User: Here are a target and a minibinder.

Target, a bacterial PD(D/E)XK endonuclease domain-containing protein: MSDESATEKPKRVDGQMTGLAGELFVAAELLKRNLQVSLTFGNAKAIDLFAHNPATERMFTVQVKASRKKNYFPISHGKVNAAHVYVFVLLNKPGEAVQYFIVPGKVLAEEPERFTKWFVDPKFPGIHPNVLKDFAENWKLFDEKAC

Starting binder: DEEVDRLIDELNDLIDEGIDLSDEIGREFRELIHMYENGGDLDEIRSRLRAAIREYRRLLREKNQ

This is the structural model for those sequences.
Amino acid sequence: MSDESATEKPKRVDGQMTGLAGELFVAAELLKRNLQVSLTFGNAKAIDLFAHNPATERMFTVQVKASRKKNYFPISHGKVNAAHVYVFVLLNKPGEAVQYFIVPGKVLAEEPERFTKWFVDPKFPGIHPNVLKDFAENWKLFDEKAC
Amino acid sequence: DEEVDRLIDELNDLIDEGIDLSDEIGREFRELIHMYENGGDLDEIRSRLRAAIREYRRLLREKNQ
Repeated sequence: MSDESATEKPKRVDGQMTGLAGELFVAAELLKRNLQVSLTFGNAKAIDLFAHNPATERMFTVQVKASRKKNYFPISHGKVNAAHVYVFVLLNKPGEAVQYFIVPGKVLAEEPERFTKWFVDPKFPGIHPNVLKDFAENWKLFDEKAC
Repeated sequence: DEEVDRLIDELNDLIDEGIDLSDEIGREFRELIHMYENGGDLDEIRSRLRAAIREYRRLLREKNQ
């Protein structure tokens, strides 16, 4: 009987708290914009939240990638789901404005060259915030109807 | 650690000036941040950050000539 095996390795407590904070900030911003939002729960999360726009009847599946620092977001091109919306969040310091970059999963999947070679790196894939500027505050994506 | 934080910020500023100048240093940067976040050896992290900063500055100077 091994009760402590789940705690043997150092847990990424800051990473879990950072991720949850990012999810909560995104959920709050969507609620402020009159979307209906459900956060997911559980260990096998493929989607961090669902958003429904009652004006268009469109549903969105959302993945949130949060960071406390402006250096990069860990994310792999090969693991992107084109059907999701990806919201990258710079939490910044307490009391500072939170920054959001809203990127369609289709863009990440089909146009990986827009996010430099970092995004397709086999060892340490990621996206630097510098290449996300065109997606800053792109909340209007959630107002779009299905094609 | 304040010095590691400063060195990460410094290298990030250099990378921001020319993000595609070196794929190798870009990977080194991400690897060192991963090590730092997972309790890696601070002396090694500082040493490798300083080396990466020196090389990226050289590359930026060469690009601007």

Where do they meet?

Advisor: The binder's first two helices and their connecting loop cover a site made largely of loops. It includes the target's aromatic Tyr72, Trp118 and Phe124, its polar Asn71, His128 and Asn130, and its charged Lys69, Lys70, Lys117 and Asp121. All structures here are modeled, so every effect on binding is a prediction, not a measurement.

User: What does I8F+D20E+I33V do?

Advisor: It ranks better than the start and becomes the working design. The longer Glu20 in the binder's loop packs against target Thr116, which Asp20 only grazes. Val33 keeps isoleucine's contacts with target Asn71 and Tyr72, while Phe8 finds no steady partner. Binder Tyr36 and Glu37 also pick up target Arg12, and Glu37 reaches Val13. No single substitution can be credited.

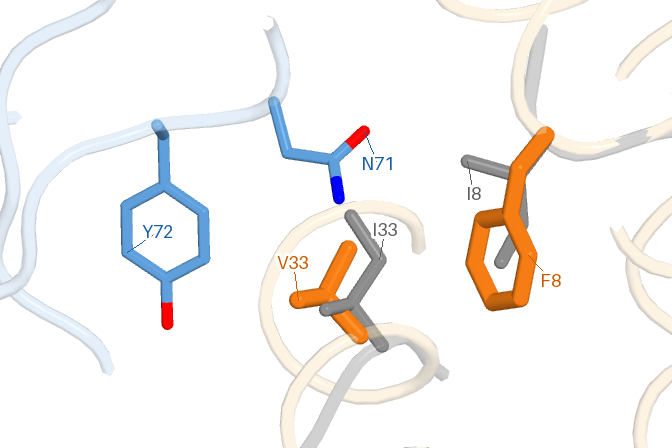
I33V and I8F near target Asn71 and Tyr72, with old side chains gray, new ones orange and target residues blue. Here and below, any dashes link polar atoms that lie close in one sampled model; some don't hold up in repeat predictions, and the text doesn't count them.

User: What about E20Q+R30V+Y36W?

Advisor: Predicted binding is far weaker, and the binder has no reliable placement. In the working design, helix 2's Arg30 lies against target Tyr72, Trp118 and Phe124, forms a salt bridge with Asp121 and hydrogen-bonds to the Phe124 backbone. Valine has neither that reach nor that charge, making it the likeliest cause.

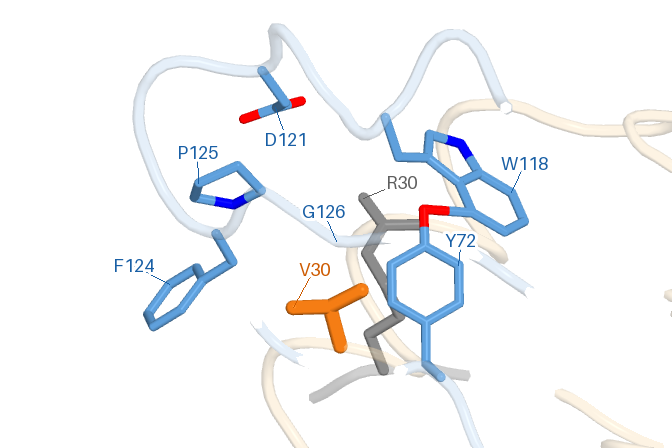
R30V beside target Tyr72, Trp118, Asp121 and Phe124.

User: And E20N+R27N+F29L?

Advisor: This mutant ranks far worse, with an uncertain pose. On helix 2, neutral Asn27 cannot replace Arg27's salt bridge to target Asp121, and Leu29 lacks the ring that packs against target Asn71 and Trp118. Either may matter.

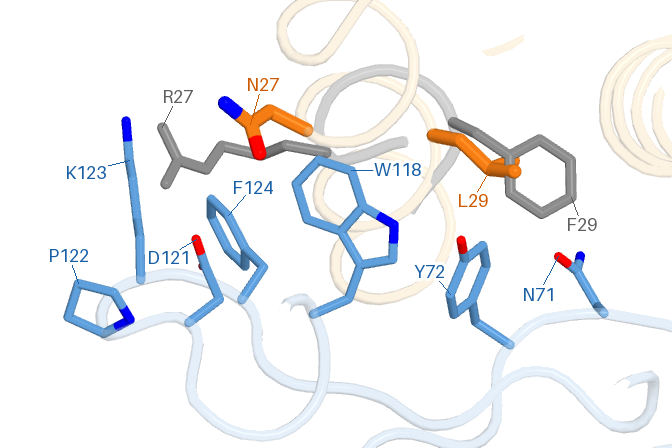
F29L and R27N near target Asn71, Trp118 and Asp121.

User: How does D5E+N12S+L42P fare?

Advisor: It ranks worse. On helix 1, Ser12 keeps Asn12's hydrogen bond to the target's Lys70 backbone but loses the one to His128. Glu5 touches target Lys69 without the former salt bridge. Pro42 loses target Arg12, and proline may also distort helix 3.

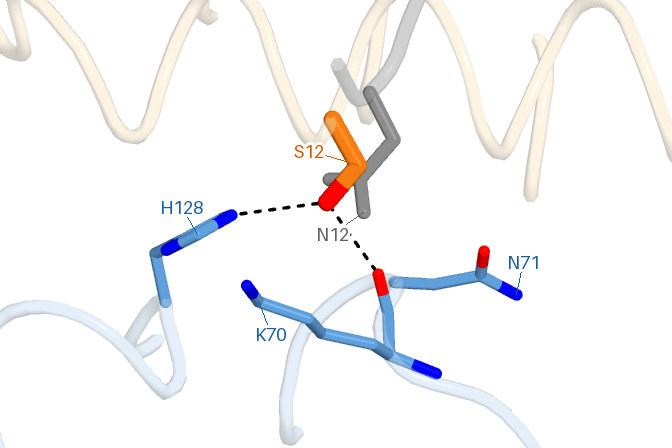
N12S beside target Lys70, Asn71 and His128.

User: What happens with D16E+V33I+E37Q?

Advisor: It is predicted to destabilize the complex greatly. Glu16 retains Asp16's salt bridge to target Lys70 but loses the packing on His128 and the hydrogen bond to Asn130. Ile33 touches only target Tyr72, and Gln37 lets go of Arg12 and Val13. The cost cannot be assigned to one change.

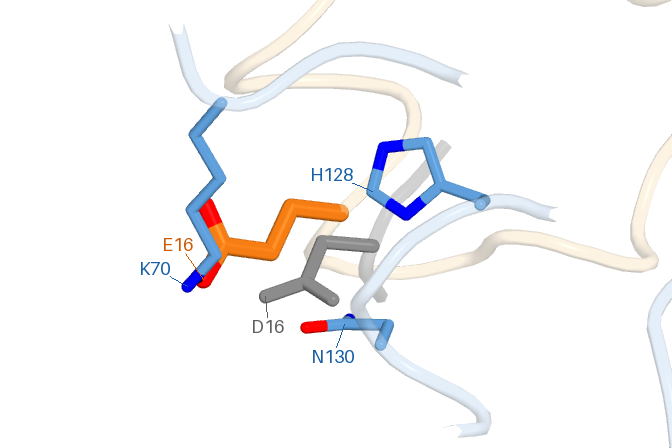
D16E near target Lys70, His128 and Asn130.

User: What about E20D+R30L+E31W?

Advisor: That is a large predicted loss, and no dependable pose emerges. Leu30 could offer hydrophobic packing but cannot pair with target Asp121. Trp31 also adds bulk where Glu31 rests against target Phe124.

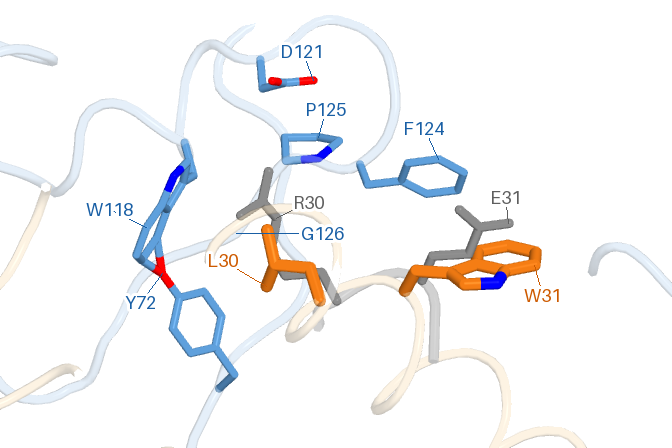
R30L and E31W near target Trp118, Asp121 and Phe124.

User: And G26I+F29S+R30V?

Advisor: It is predicted to bind far worse, with its placement unresolved. Binder Phe29 and Arg30 both cover target Trp118, and their short replacements probably cannot. Ile26 may crowd a spot where glycine just brushes that ring.

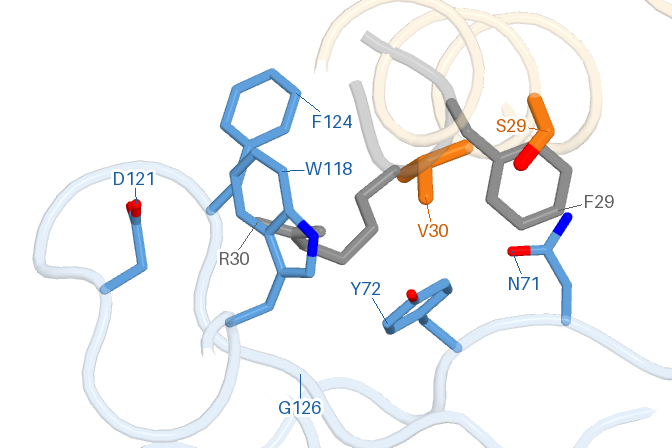
R30V and F29S near target Asn71, Tyr72 and Trp118.

User: How about N12Y+R27Y+M35Q?

Advisor: The mutant ranks far worse, and the model cannot place it reliably. Tyr12 may be too large for Asn12's position between target Lys70 and His128, while Tyr27 lacks the charge to pair with Asp121. The replaced Met35 has hardly any target contact.

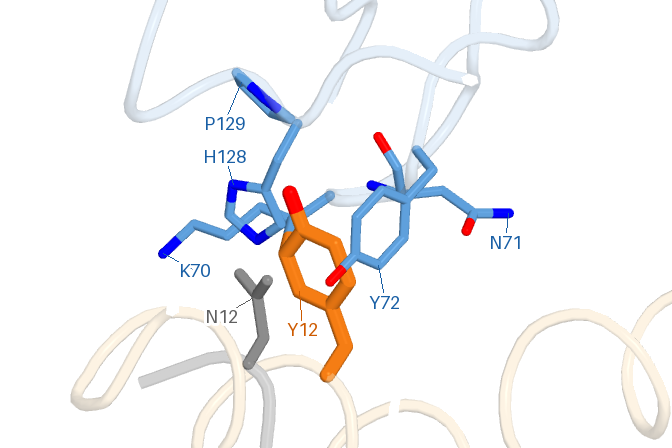
N12Y beside target Lys70, Asn71 and His128.

User: What does D5E+D23Y+E31K do?

Advisor: Predicted binding is much weaker. Tyr23 trades Asp23's salt bridge with target Lys117 for packing there and a hydrogen bond to Asp121. Glu5 only skims target Lys69, while Lys31 still packs against Phe124. The lost charge pairs plausibly contribute, and binder Tyr36 also leaves target Arg12.

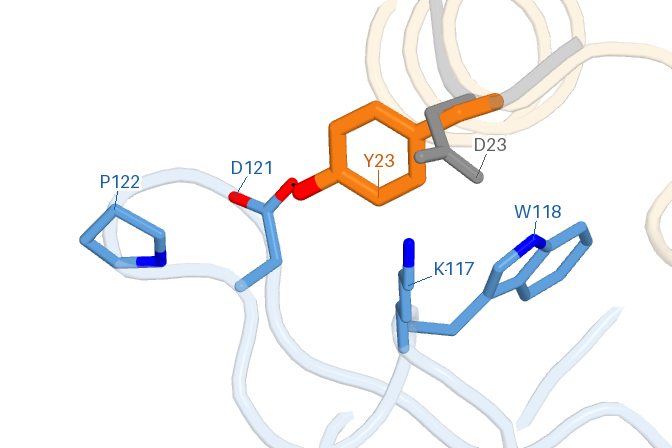
D23Y near target Lys117, Trp118 and Asp121.

User: And I15D+D16Y+Y36G?

Advisor: A large predicted loss follows, with no trustworthy pose. Asp15 puts a charge where helix 1's Ile15 packs against target Trp118, probably a poor match. Tyr16 gives up the salt bridge to target Lys70, and Gly36 removes the side chain lying against target Arg12.

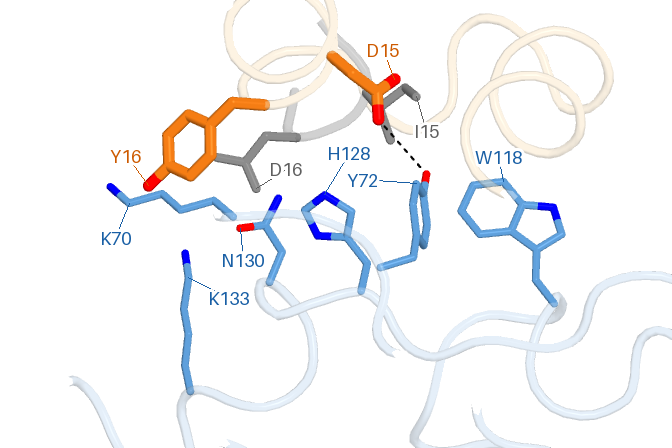
D16Y and I15D near target Lys70, Trp118 and His128.

User: What about F29L+E37T+L42N?

Advisor: It ranks far worse. The binder shifts, and Leu29 only grazes target Asn71 and Tyr72, losing phenylalanine's packing against Trp118. Thr37 and Asn42 no longer hold target Arg12. The broad ring at position 29 may help seat helix 2.

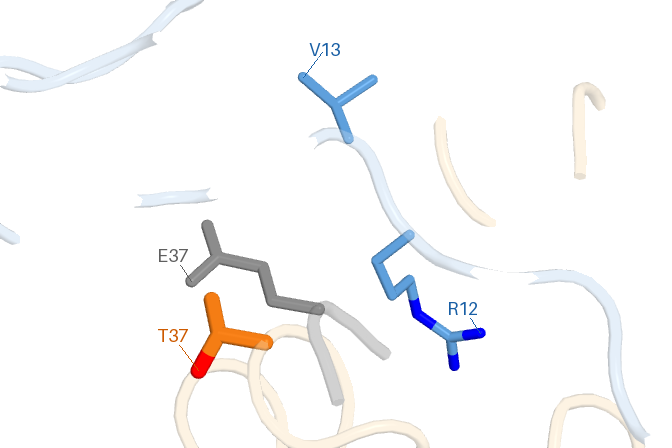
E37T near target Arg12 and Val13.

User: How does R30K+M35K+L42V compare?

Advisor: It is predicted to bind much worse. Yet Lys30 preserves arginine's aromatic packing and the salt bridge to target Asp121. Lys35 and Val42 have no steady partners, and binder Glu37 releases target Arg12 and Val13. These contacts do not clearly explain so large a drop.

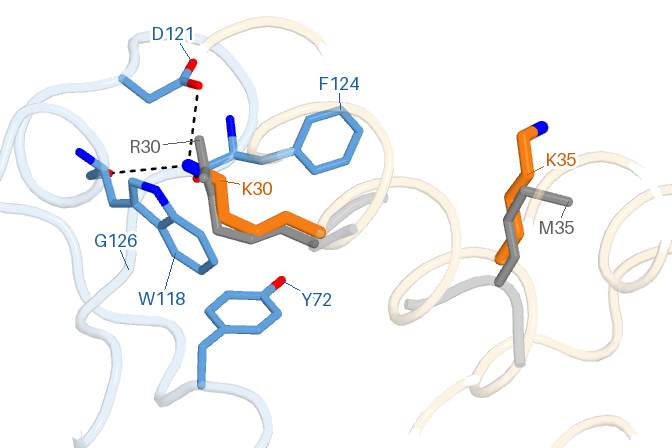
R30K beside target Tyr72, Trp118, Asp121 and Phe124.

User: And N12T+Y36W+L42M?

Advisor: This is predicted to destabilize the complex substantially. Thr12 packs against target Lys70 and Asn71 but makes neither of Asn12's hydrogen bonds, suggesting that the amide suits this spot. Trp36 and Met42 lose target Arg12, and binder Ile19 slips off Thr116 and Trp118.

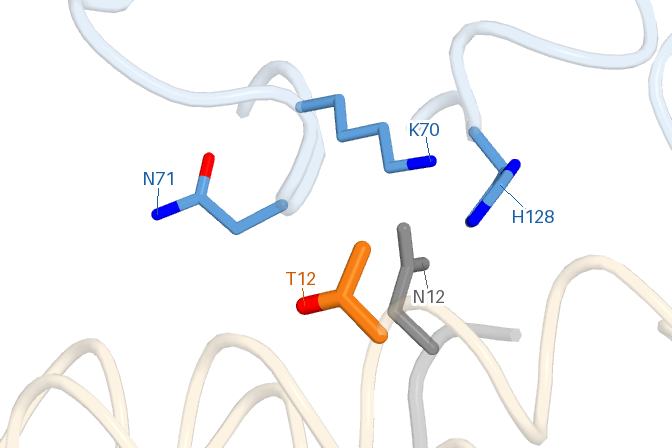
N12T beside target Lys70, Asn71 and His128.

User: What happens with D16R+V33I+D41N?

Advisor: It is a predicted gain and becomes the working design. Arg16 packs against target Asn130, giving up Asp16's salt bridge, hydrogen bond and His128 contact. Ile33 meets target Asn71 and Tyr72, binder Asn12 regains Asn71, and Asn41 has no steady partner. Binder Glu37 leaves target Arg12 and Val13. The contacts do not explain the gain, but they suggest that the Asp16 and Glu37 interactions are dispensable.

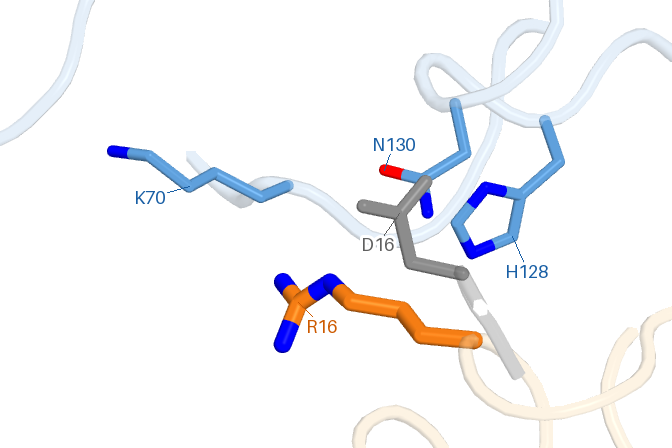
D16R near target Lys70, His128 and Asn130.

User: What about I19V+R30N+G39R?

Advisor: It ranks far below the new working design, without a credible pose. Asn30 is short and neutral, so it probably cannot span the target's aromatic rings and Asp121. Val19 also trims a loop side chain that contacts target Thr116, Trp118 and His128.

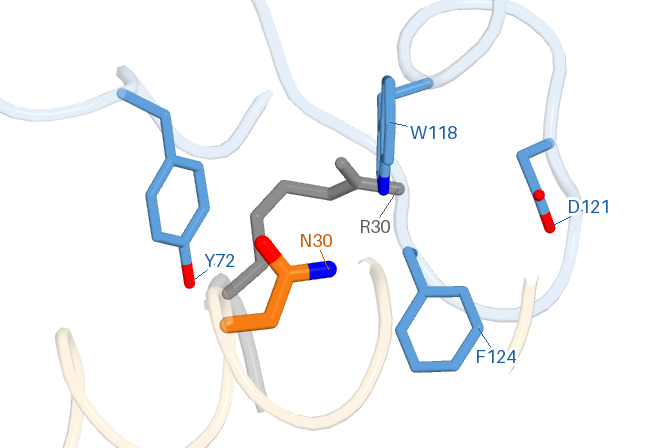
R30N near target Tyr72, Trp118, Asp121 and Phe124.

User: And Y36F+E37P+L42E?

Advisor: Predicted binding is far weaker, and the pose is uncertain. None of these positions steadily touches the target in the working design, so contacts offer no explanation. Pro37 may disrupt the end of helix 2.

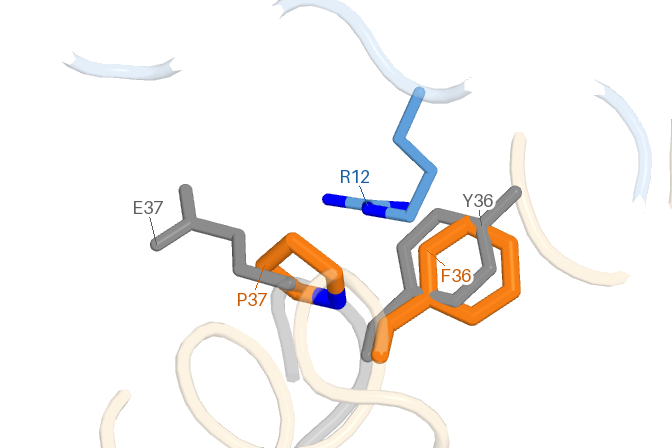
E37P and Y36F near target Arg12, with the mutant laid onto the working design's pose.

User: How about R16K+R27A+Y36L?

Advisor: The mutant ranks much worse and has no settled placement. Ala27 removes the arginine that pairs with target Asp121 and packs against Lys123, a likely cost. Lys16 keeps the positive charge but changes the side chain facing target Asn130.

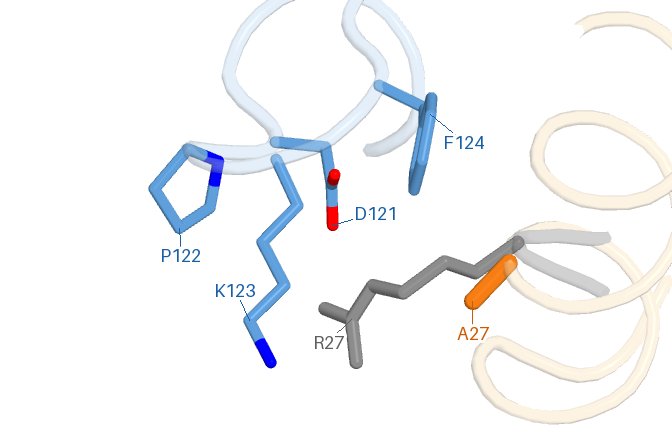
R27A near target Asp121 and Lys123, with the mutant laid onto the working design's pose.

User: What does D9T+D23N+E31K do?

Advisor: It brings a large predicted loss, with the pose in doubt. Asn23 resembles aspartate in shape but cannot form its salt bridge to target Lys117. Lys31 reverses the charge beside target Phe124, and either change could contribute. Binder Asp9 has no steady contact to lose.

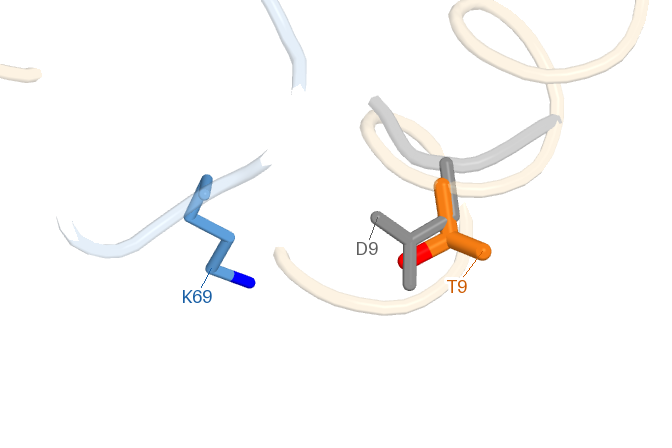
D9T near target Lys69, with the mutant laid onto the working design's pose.

User: And F29I+E37D+L42H?

Advisor: It is predicted to bind far worse, with no reliable arrangement. Of these positions, only 29 steadily contacts the target. Branched isoleucine probably cannot reproduce phenylalanine's flat packing against target Asn71 and Trp118.

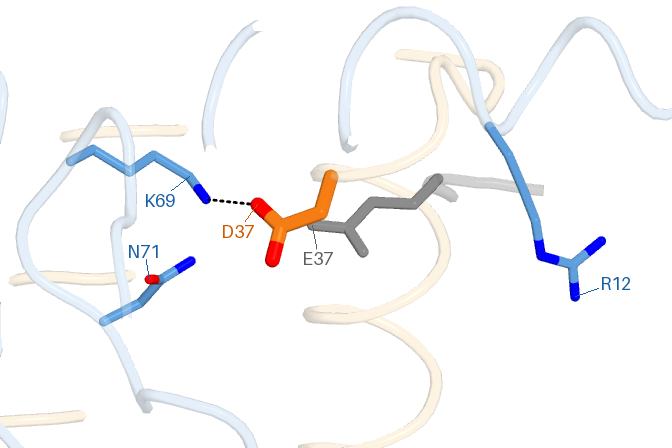
E37D with target Arg12, Lys69 and Asn71.

User: Which design is best overall?

Advisor: The one carrying I8F+D16R+D20E+D41N, with position 33 back to isoleucine. It ranks far better than the start, and its interface is confidently predicted.

Final binder: DEEVDRLFDELNDLIREGIELSDEIGREFRELIHMYENGGNLDEIRSRLRAAIREYRRLLREKNQ

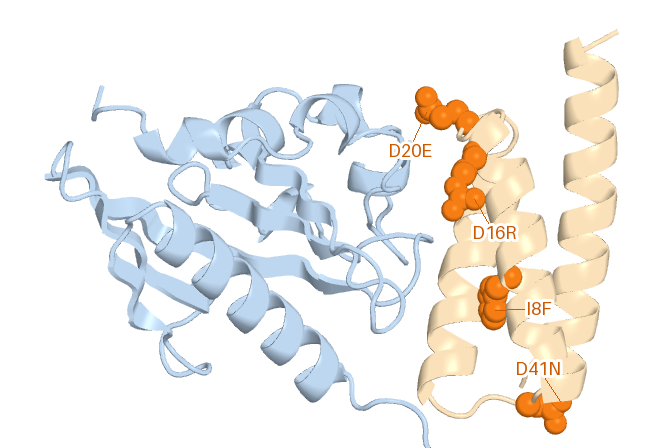
The final complex, with the target pale blue, the binder pale orange and side chains that differ from the start as orange spheres.

User: So what does this target want?

Advisor: The predictions favor covering its aromatic residues with hydrophobic side chains: binder Ile15, Ile19 and Phe29 against target Trp118, and isoleucine or valine at 33 against Asn71 and Tyr72. Binder Arg30 combines aromatic packing with a salt bridge, while Glu31 and His34 flank target Phe124.

Around that core, they favor binder Arg27 and Arg30 paired with target Asp121, Asp23 paired with Lys117, and Asn12 hydrogen-bonded to His128 and the Lys70 backbone. The best design also sets Arg16 against target Asn130, and Glu20 against Thr116 and the Lys117 backbone. Holding target Arg12 appears optional.

Substitutions always come in groups here, so each position's role is an inference. Still, the predictions argue against replacing binder Asn12, Phe29 or Arg30, removing the charge at 23 or 27, putting a charge at 15, or introducing proline into the helices.